# Designing a minibinder against holo-[acyl-carrier-protein] synthase

The target is holo-[acyl-carrier-protein] synthase from Bacillaceae, the enzyme that attaches a phosphopantetheine arm to acyl carrier protein. The site is mainly a face of its beta sheet, together with the chain's N-terminus and the edge of a helix.

Target sequence: MIFGCGIDIQEINTIKNIIEKYGERFLTKIYTPGEISYCKRKANYHSYAARWAVKEALFKALGTGIRKKSQFKEAEVVLDPQGKPEISVTGATEEFIQKENLSICVSISHSGNYVVGQVILFFK

Starting binder, 71 residues: MEATLTVKNPVTGKEIKLTVEYPEGDTLQAVIKLLNAQAEELEKIPDGKEAKAVAKEFNKGLKKLIKKLNS

In silico complex, binder last:
């Protein structure tokens, strides 16, 4: 049974402009240290855009919205051994997912200037 | 079985209709297929602002469809 789903699309240049305008302090409010490390190694903005799109999709799937941008740090996009994206959650987001006994399915796709993030939340 | 999602592009006014087939009782598969189909449609839209507006419509429509499929 499916709890919810979310889809978000991000233009890479929009994410680039936000990061360039607000700098490292903004990055550390939105992205986990692991995500920052990964995205810096990739040396491009589409990895940042992908994580933003997936996080937006996650909170859309939860149906609660984002009360503060710091809630984005409660989700970390990580890669499994085969390079597929997954989400690890902490804080209030983790508590809700555990309380509702949910599993998370994540997809990232790229096309030119865009990244599409998709999340499905389903009951265990 | 078939699941159909229909939305209107709020910028162009054009209708987008997505139909997927899935095994009876496998609503997760239906939603996965519809999300993939939505991504393909969004990739056809070169304007990011238009694509985001359409993605919002897809998200609203898919939430309604999930409630129907779960009932």
């Amino acid at each position: 049974m499916i709890f919810g789903c979310g889809i978000d699309i991000q233009e890479i240049n929009t994410i680039k402009n936000i990061i360039e305008k607000y700098g490292e302090r903004f990055l550390t409010k939105i992205y986990t240290p692991g995500e920052i490390s990964y995205c810096k190694r990739k040396a491009n903005y589409h990895s940042y855009a992908a994580r933003w799109a997936v996080k937006e999709a996650l909170f859309k799937a939860l149906g609660t919205g984002i009360r503060k941008k710091s809630q984005f740090k409660e989700a970390e996009v990580v890669l499994d051994p085969q390079g597929k994206p997954e989400i690890s959650v902490t804080g209030a987001t983790e508590e809700f997912i555990q309380k509702e006994n949910l599993s998370i399915c994540v997809s990232i796709s790229h096309s030119g200037n865009y990244v599409v993030g998709q999340v499905i939340l389903f009951f265990k | 079985m078939e699941a159909t999602l229909t939305v209107k592009n709020p910028v162009t006014g054009k209708e987008i209709k997505l139909t997927v087939e899935y095994p009876e009782g496998d609503t997760l598969q239906a939603v996965i297929k519809l999300l993939n189909a939505q991504a393909e449609e969004l990739e056809k839209i070169p304007d990011g602002k238009e694509a985001k507006a359409v993605a919002k419509e897809f998200n609203k429509g898919l939430k309604k469809l999930i409630k129907k499929l779960n009932s």

The binder meets this site with two helices joined by a short loop, and each candidate is made from the running best and compared with it. All structures and binding outcomes here come from computation, and none has been measured.

## G48A and N70Q

What happens when G48A and N70Q alter opposite ends of the binder's second helix? The candidate ranks far better and becomes the running best.

G48 only grazes the target's Y114, whereas alanine rests against both Y114 and E11. Q70 keeps asparagine's contact with the target's M1 and its hydrogen bond to the I2 backbone, and also lies against I2. The binder's L42 gains contact with the target's I9. Alanine's helix preference and glutamine's reach could both help, but their shares cannot be separated.

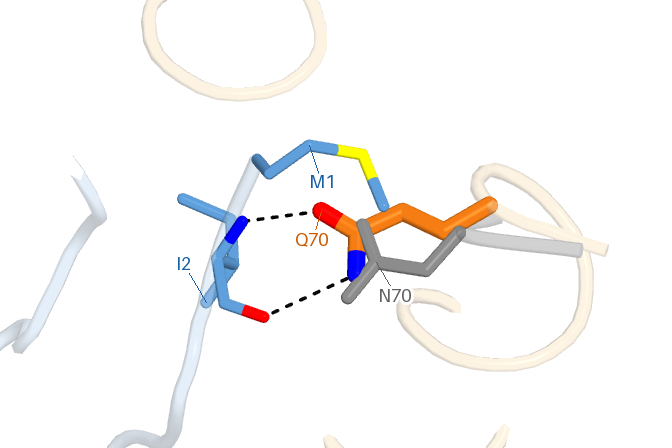
N70Q beside the target's M1 and I2, with the old side chain gray, the new one orange and target residues blue. Throughout, dashed lines are the polar contacts of just the one model drawn; a bond that most other predictions lack is treated as absent in the text.

## I32P and E43R

How does the first helix respond to I32P with E43R? This pair ranks far worse and is dropped.

I32 lightly touches the target's C105 and I120, and proline keeps only the C105 contact. E43 sits against the target's S111 with a backbone hydrogen bond, while arginine merely brushes I108, S109 and H110. Proline lacks the amide hydrogen a helix needs, so distortion is plausible, though arginine may contribute too.

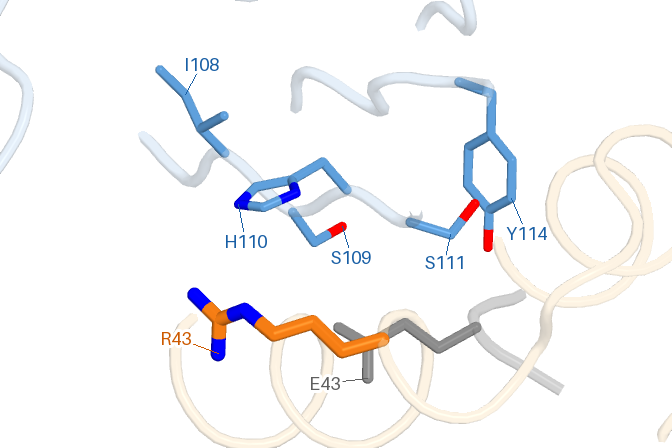
E43R with the target's I108, S109, H110, S111 and Y114.

## D47E and I66P

What comes of D47E in the loop and I66P in the second helix? The result ranks far worse, and the model cannot place the binder reliably.

D47 has no lasting target contact to lose, but I66 covers the target's I2 and C5. Proline shrinks that hydrophobic side chain and interrupts the helix, making it the likelier cause, although neither substitution is tested alone.

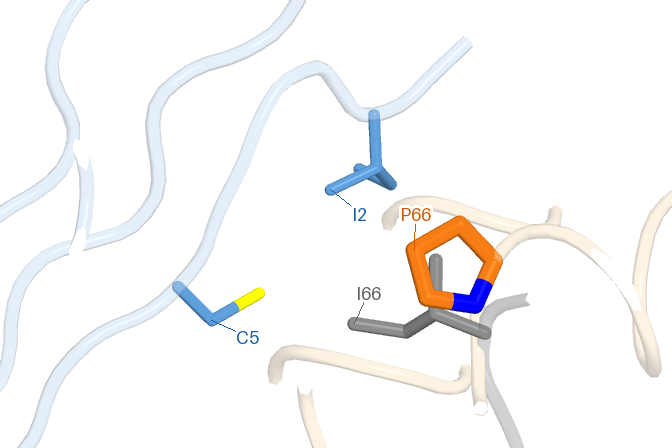
I66P near the target's I2 and C5.

## I45L

Does it matter which isomer occupies this loop position? With I45L, the binder is predicted to bind much more weakly, so isoleucine stays.

Both residues form a backbone hydrogen bond with the target's Y114, and the binder's E43 even gains a bond to the target's S109. These contacts do not explain the loss. Isoleucine branches closer to the backbone than leucine, which may help shape the loop.

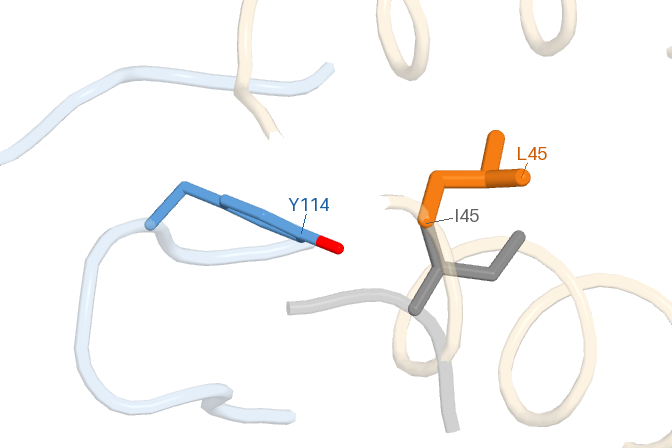
I45L beside the target's Y114.

## L62V

What does shortening a second-helix side chain with L62V do? The ranking hardly moves, and the running best is unchanged.

Leucine and valine both lie against the target's C5. That contact apparently does not need leucine's full length.

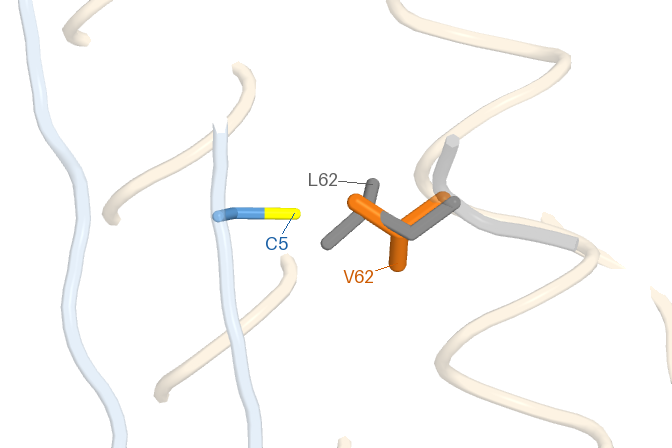
L62V beside the target's C5.

## A51Y

How does the binder fare with A51Y, early in the second helix? It ranks far worse, and the substitution is discarded.

A51 nestles against the target's Y114, but with tyrosine no dependable binding arrangement emerges. A bulky, rigid ring probably cannot fit where the helix approaches the target this closely.

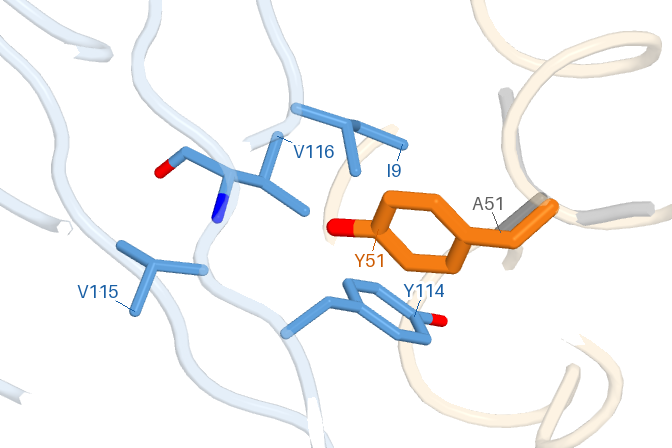
A51Y laid onto the earlier design's pose, with the target's I9, Y114, V115 and V116.

## L42V and K63A

What follows from trimming both helices with L42V and K63A? Binding is predicted to be much weaker, and neither is kept.

L42, in the first helix, reaches the target's I9 and V116. Valine loses both and leans on Y114, keeping the backbone hydrogen bond there. K63, in the second helix, only skims the target's C5 and K60, and alanine makes no sustained contact. The lost hydrophobic reach at 42 seems the larger change, but the pairing leaves that unproven.

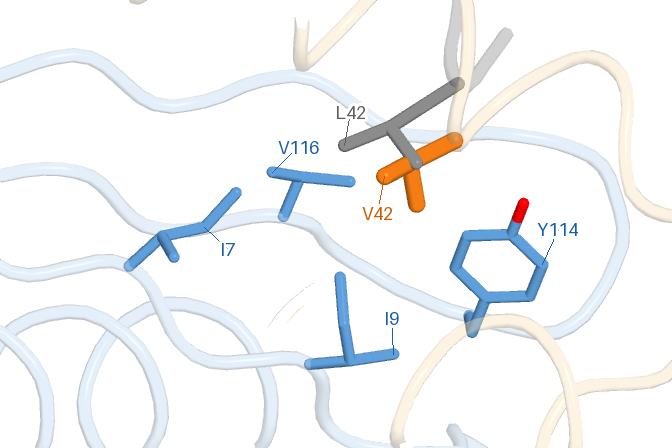
L42V among the target's I7, I9, Y114 and V116.

## L28F and I66A

What if L28F enlarges one hydrophobic residue while I66A shrinks another? The candidate ranks far worse, with no trustworthy placement on the target, and is set aside.

L28, in the first helix, contacts the target's I2, I120 and F122, while I66 contacts I2 and C5. Both substitutions therefore disturb the same patch. Phenylalanine may crowd it, alanine may leave a gap, or both.

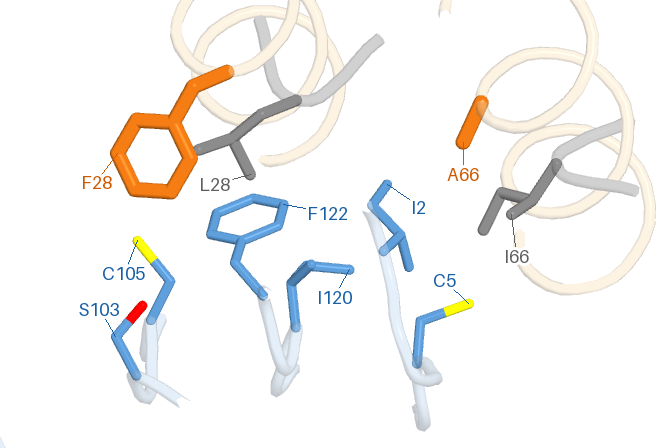
L28F and I66A with the target's I2, C5, S103, C105, I120 and F122.

## Q70R

How does Q70R play out near the binder's C-terminus? It ranks far worse, so glutamine remains.

Arginine keeps the hydrogen bond to the target's I2 backbone and adds one to the F3 backbone, but gives up glutamine's snug fit against M1 and I2. The binder's K52 also loses contact with the target's I9. The extra bond seems a poor exchange for that packing.

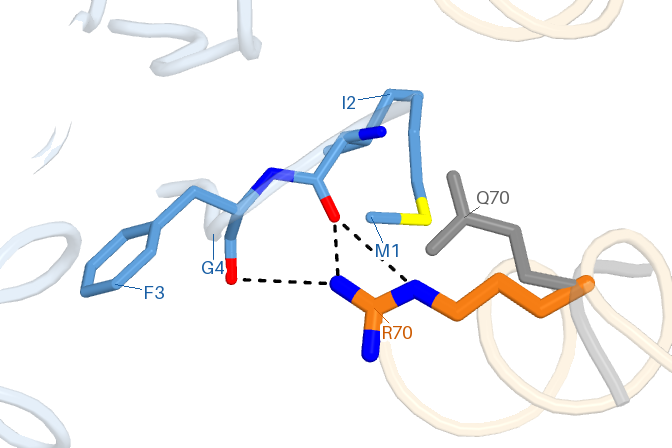
Q70R beside the target's M1, I2, F3 and G4.

## L62Q

What does a polar side chain do at position 62? With L62Q, the candidate is predicted to bind more tightly and becomes the running best.

Glutamine touches the target's C5 just as leucine does, and the differences appear in the binder's first helix. V31 and L35 gain contact with the target's C5, and I32 with I120. Meanwhile, L28 leaves the target's F122, Q38 loses its hydrogen bond to Q118, and L42 loses its backbone bond to Y114. The gain may come from this helix settling differently on the sheet.

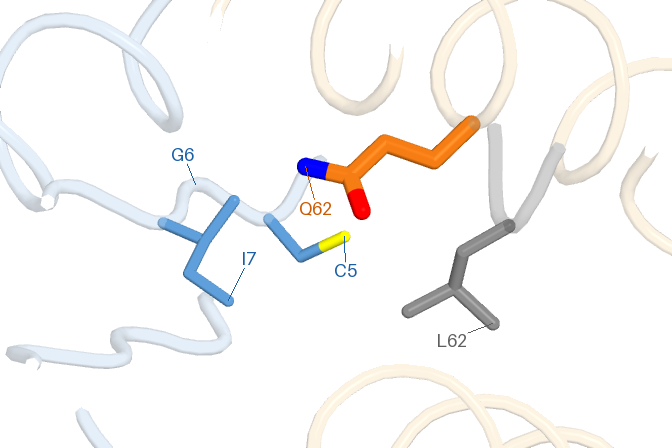
L62Q beside the target's C5, G6 and I7.

## L42S

Where does L42S leave the design? It ranks worse and is not carried forward.

In the running best, L42 covers the target's I7 and I9. Serine offers only a backbone hydrogen bond to Y114. The binder's A39 and E43 also lose the target's V116, and E43 its bond to S109, outweighing, it seems, new contacts from L28, A51 and F58. Together with the valine candidate, this suggests that position 42 needs a sizeable hydrophobic side chain.

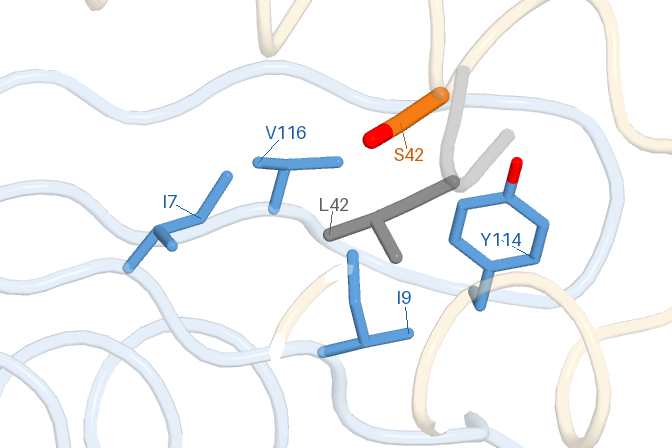
L42S among the target's I7, I9, Y114 and V116.

## A39Y and Q62M

What do A39Y and Q62M achieve together? Predicted binding is about the same, and the running best stands.

A39, in the first helix, touches the target's V116. Tyrosine keeps that, reaches S109 and hydrogen-bonds to the H110 backbone. Methionine preserves the contact with the target's C5. However, the binder's L42 shifts from the target's I7 and I9 toward V116 and Y114, and E43 loses its bond to S109. Gains and losses may simply cancel.

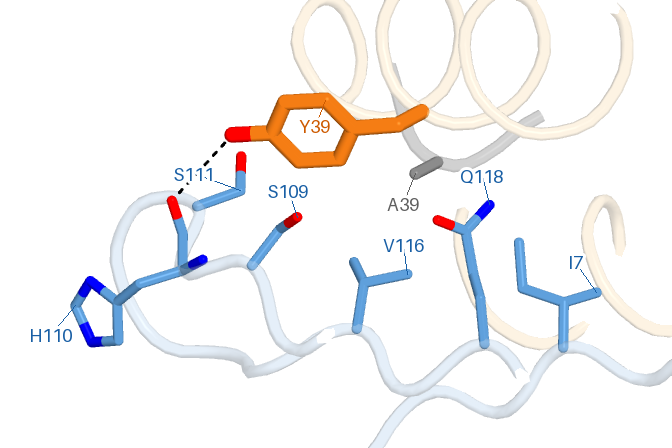
A39Y with the target's I7, S109, H110, S111, V116 and Q118.

## E43K and I45V

What happens when E43K reverses a charge and I45V trims the loop? The candidate ranks about level with the running best, which is retained.

Lysine reproduces glutamate's hydrogen bond to the target's S109 and its contacts with S111 and V116, so negative charge looks unnecessary. Valine keeps the backbone bond to the target's Y114, although the binder's P46 loses its own. Like isoleucine and unlike leucine, valine is beta-branched, which fits the idea that branching matters at 45.

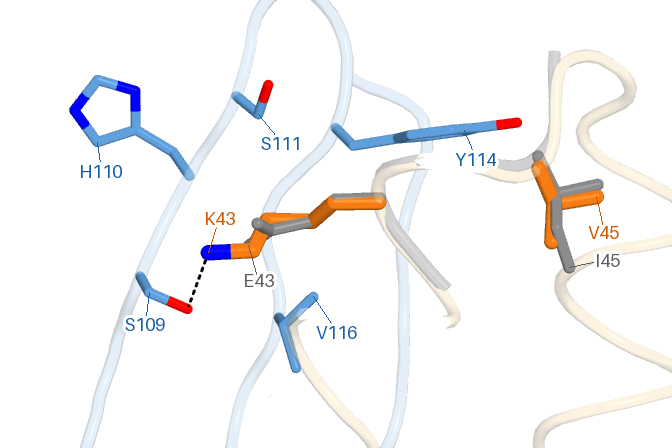
E43K and I45V with the target's S109, H110, S111, Y114 and V116.

## L28I and A51K

How does L28I combine with A51K? The prediction is for weaker binding, and both are left behind.

Isoleucine at 28 keeps the target's I2 but trades I120 for F122. Lysine at 51 keeps alanine's contact with the target's I9 and adds Y114. Nearby, the binder's L42 loses the target's I7, while E43 loses V116 and moves its hydrogen bond from S109 to S111. Lysine's bulk may displace this region, though L28I could also be responsible.

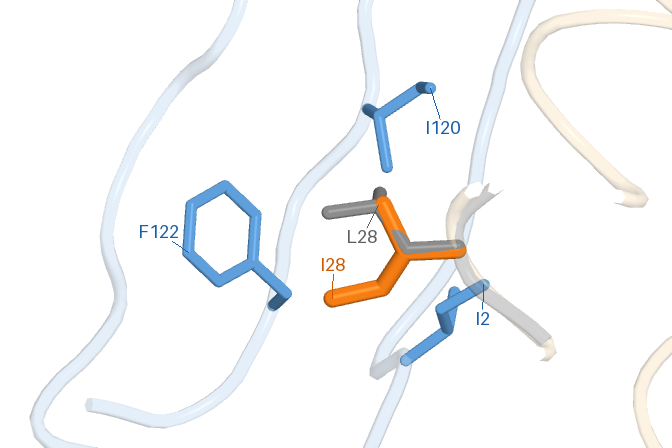
L28I beside the target's I2, I120 and F122.

## N36S and E43R

What is the effect of N36S with E43R, both in the first helix? The pair ranks worse and is not adopted.

Asparagine and serine each make only glancing contact with the target's Q118. Arginine retains the S109 hydrogen bond and the S111 contact but loses V116, which glutamate and lysine both reach. That may explain the decline, though arginine is never tested alone.

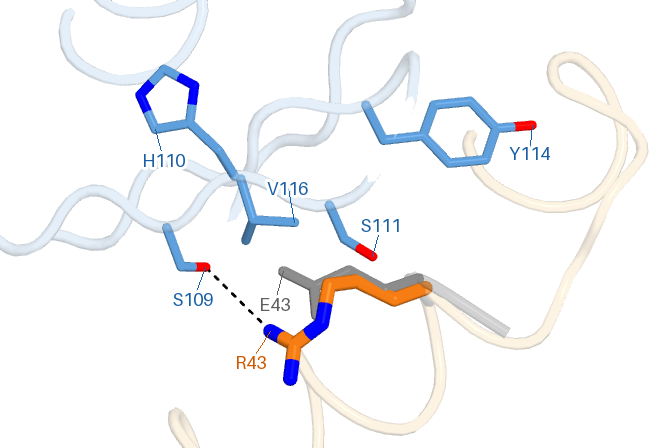
E43R with the target's S109, H110, S111, Y114 and V116.

## I32N and A48K

How do two polar replacements, I32N and A48K, perform? The ranking is essentially unchanged, and so is the running best.

Asparagine maintains isoleucine's contact with the target's I120. Lysine keeps alanine's contact with E11 and backbone bond to Y114, adding a salt bridge to E11 and a hydrogen bond to T14. Such polar bonds compete with water and may yield little, or a cost at 32 may hide their benefit.

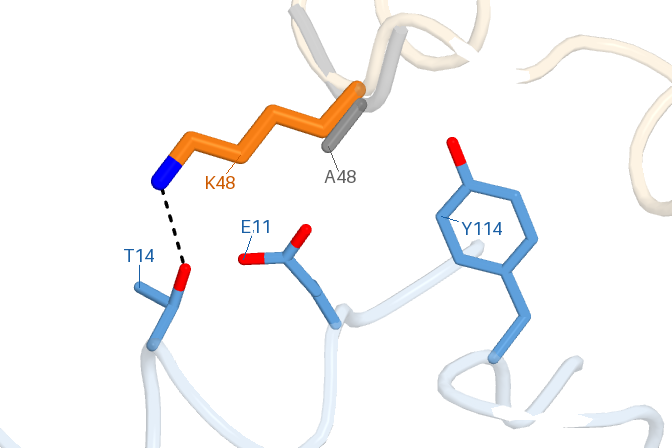
A48K with the target's E11, T14 and Y114.

## D47P

What does stiffening the loop with D47P do? The candidate is predicted to bind far more weakly, so aspartate stays.

D47 only brushes the target's Y114, and proline has no persistent target contact. So small a change hardly explains the outcome. A second proline directly after the binder's P46 may restrict the loop, whose neighbouring residues form backbone hydrogen bonds with that tyrosine.

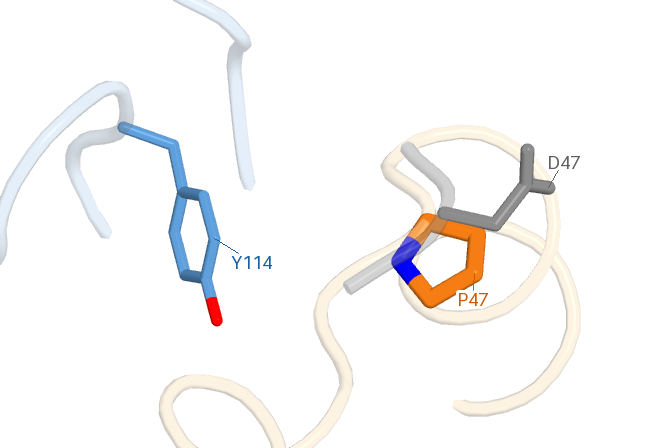
D47P near the target's Y114.

## What this target wants from a binder

The best design carries G48A, N70Q and L62Q. It ranks far better than the start, and its predicted interface is confident.

Final sequence: MEATLTVKNPVTGKEIKLTVEYPEGDTLQAVIKLLNAQAEELEKIPDAKEAKAVAKEFNKGQKKLIKKLQS

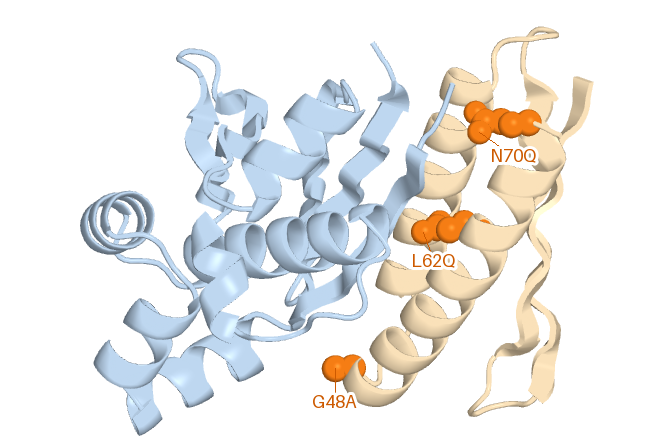
The whole final complex, with the target pale blue, the binder pale orange and side chains that differ from the start as orange spheres.

The predictions favor aliphatic coverage of the sheet. The binder's L28, V31, L35 and I66 cover the patch formed by the target's I2, C5 and I120, while L42 spans I7 and I9. Glutamine is favored at 62, beside the target's C5, and at 70, where it combines packing with a backbone hydrogen bond. The binder's K52 adds a salt bridge to the target's D8, and N59 bonds to the I7 backbone, though neither is varied.

Around the target's Y114, the predictions favor a beta-branched residue at binder position 45, aspartate over proline at 47, and a small residue at 51. Alanine or lysine appears acceptable at 48, as does glutamate or lysine at 43.

They disfavor leucine at 45, tyrosine at 51, arginine at 70 and a shortened side chain at 42. Helix prolines, arginine at 43 and replacements for L28 or I66 also look risky, on evidence from paired substitutions only. Throughout, preserving close packing and loop shape appears to count for more than adding polar bonds.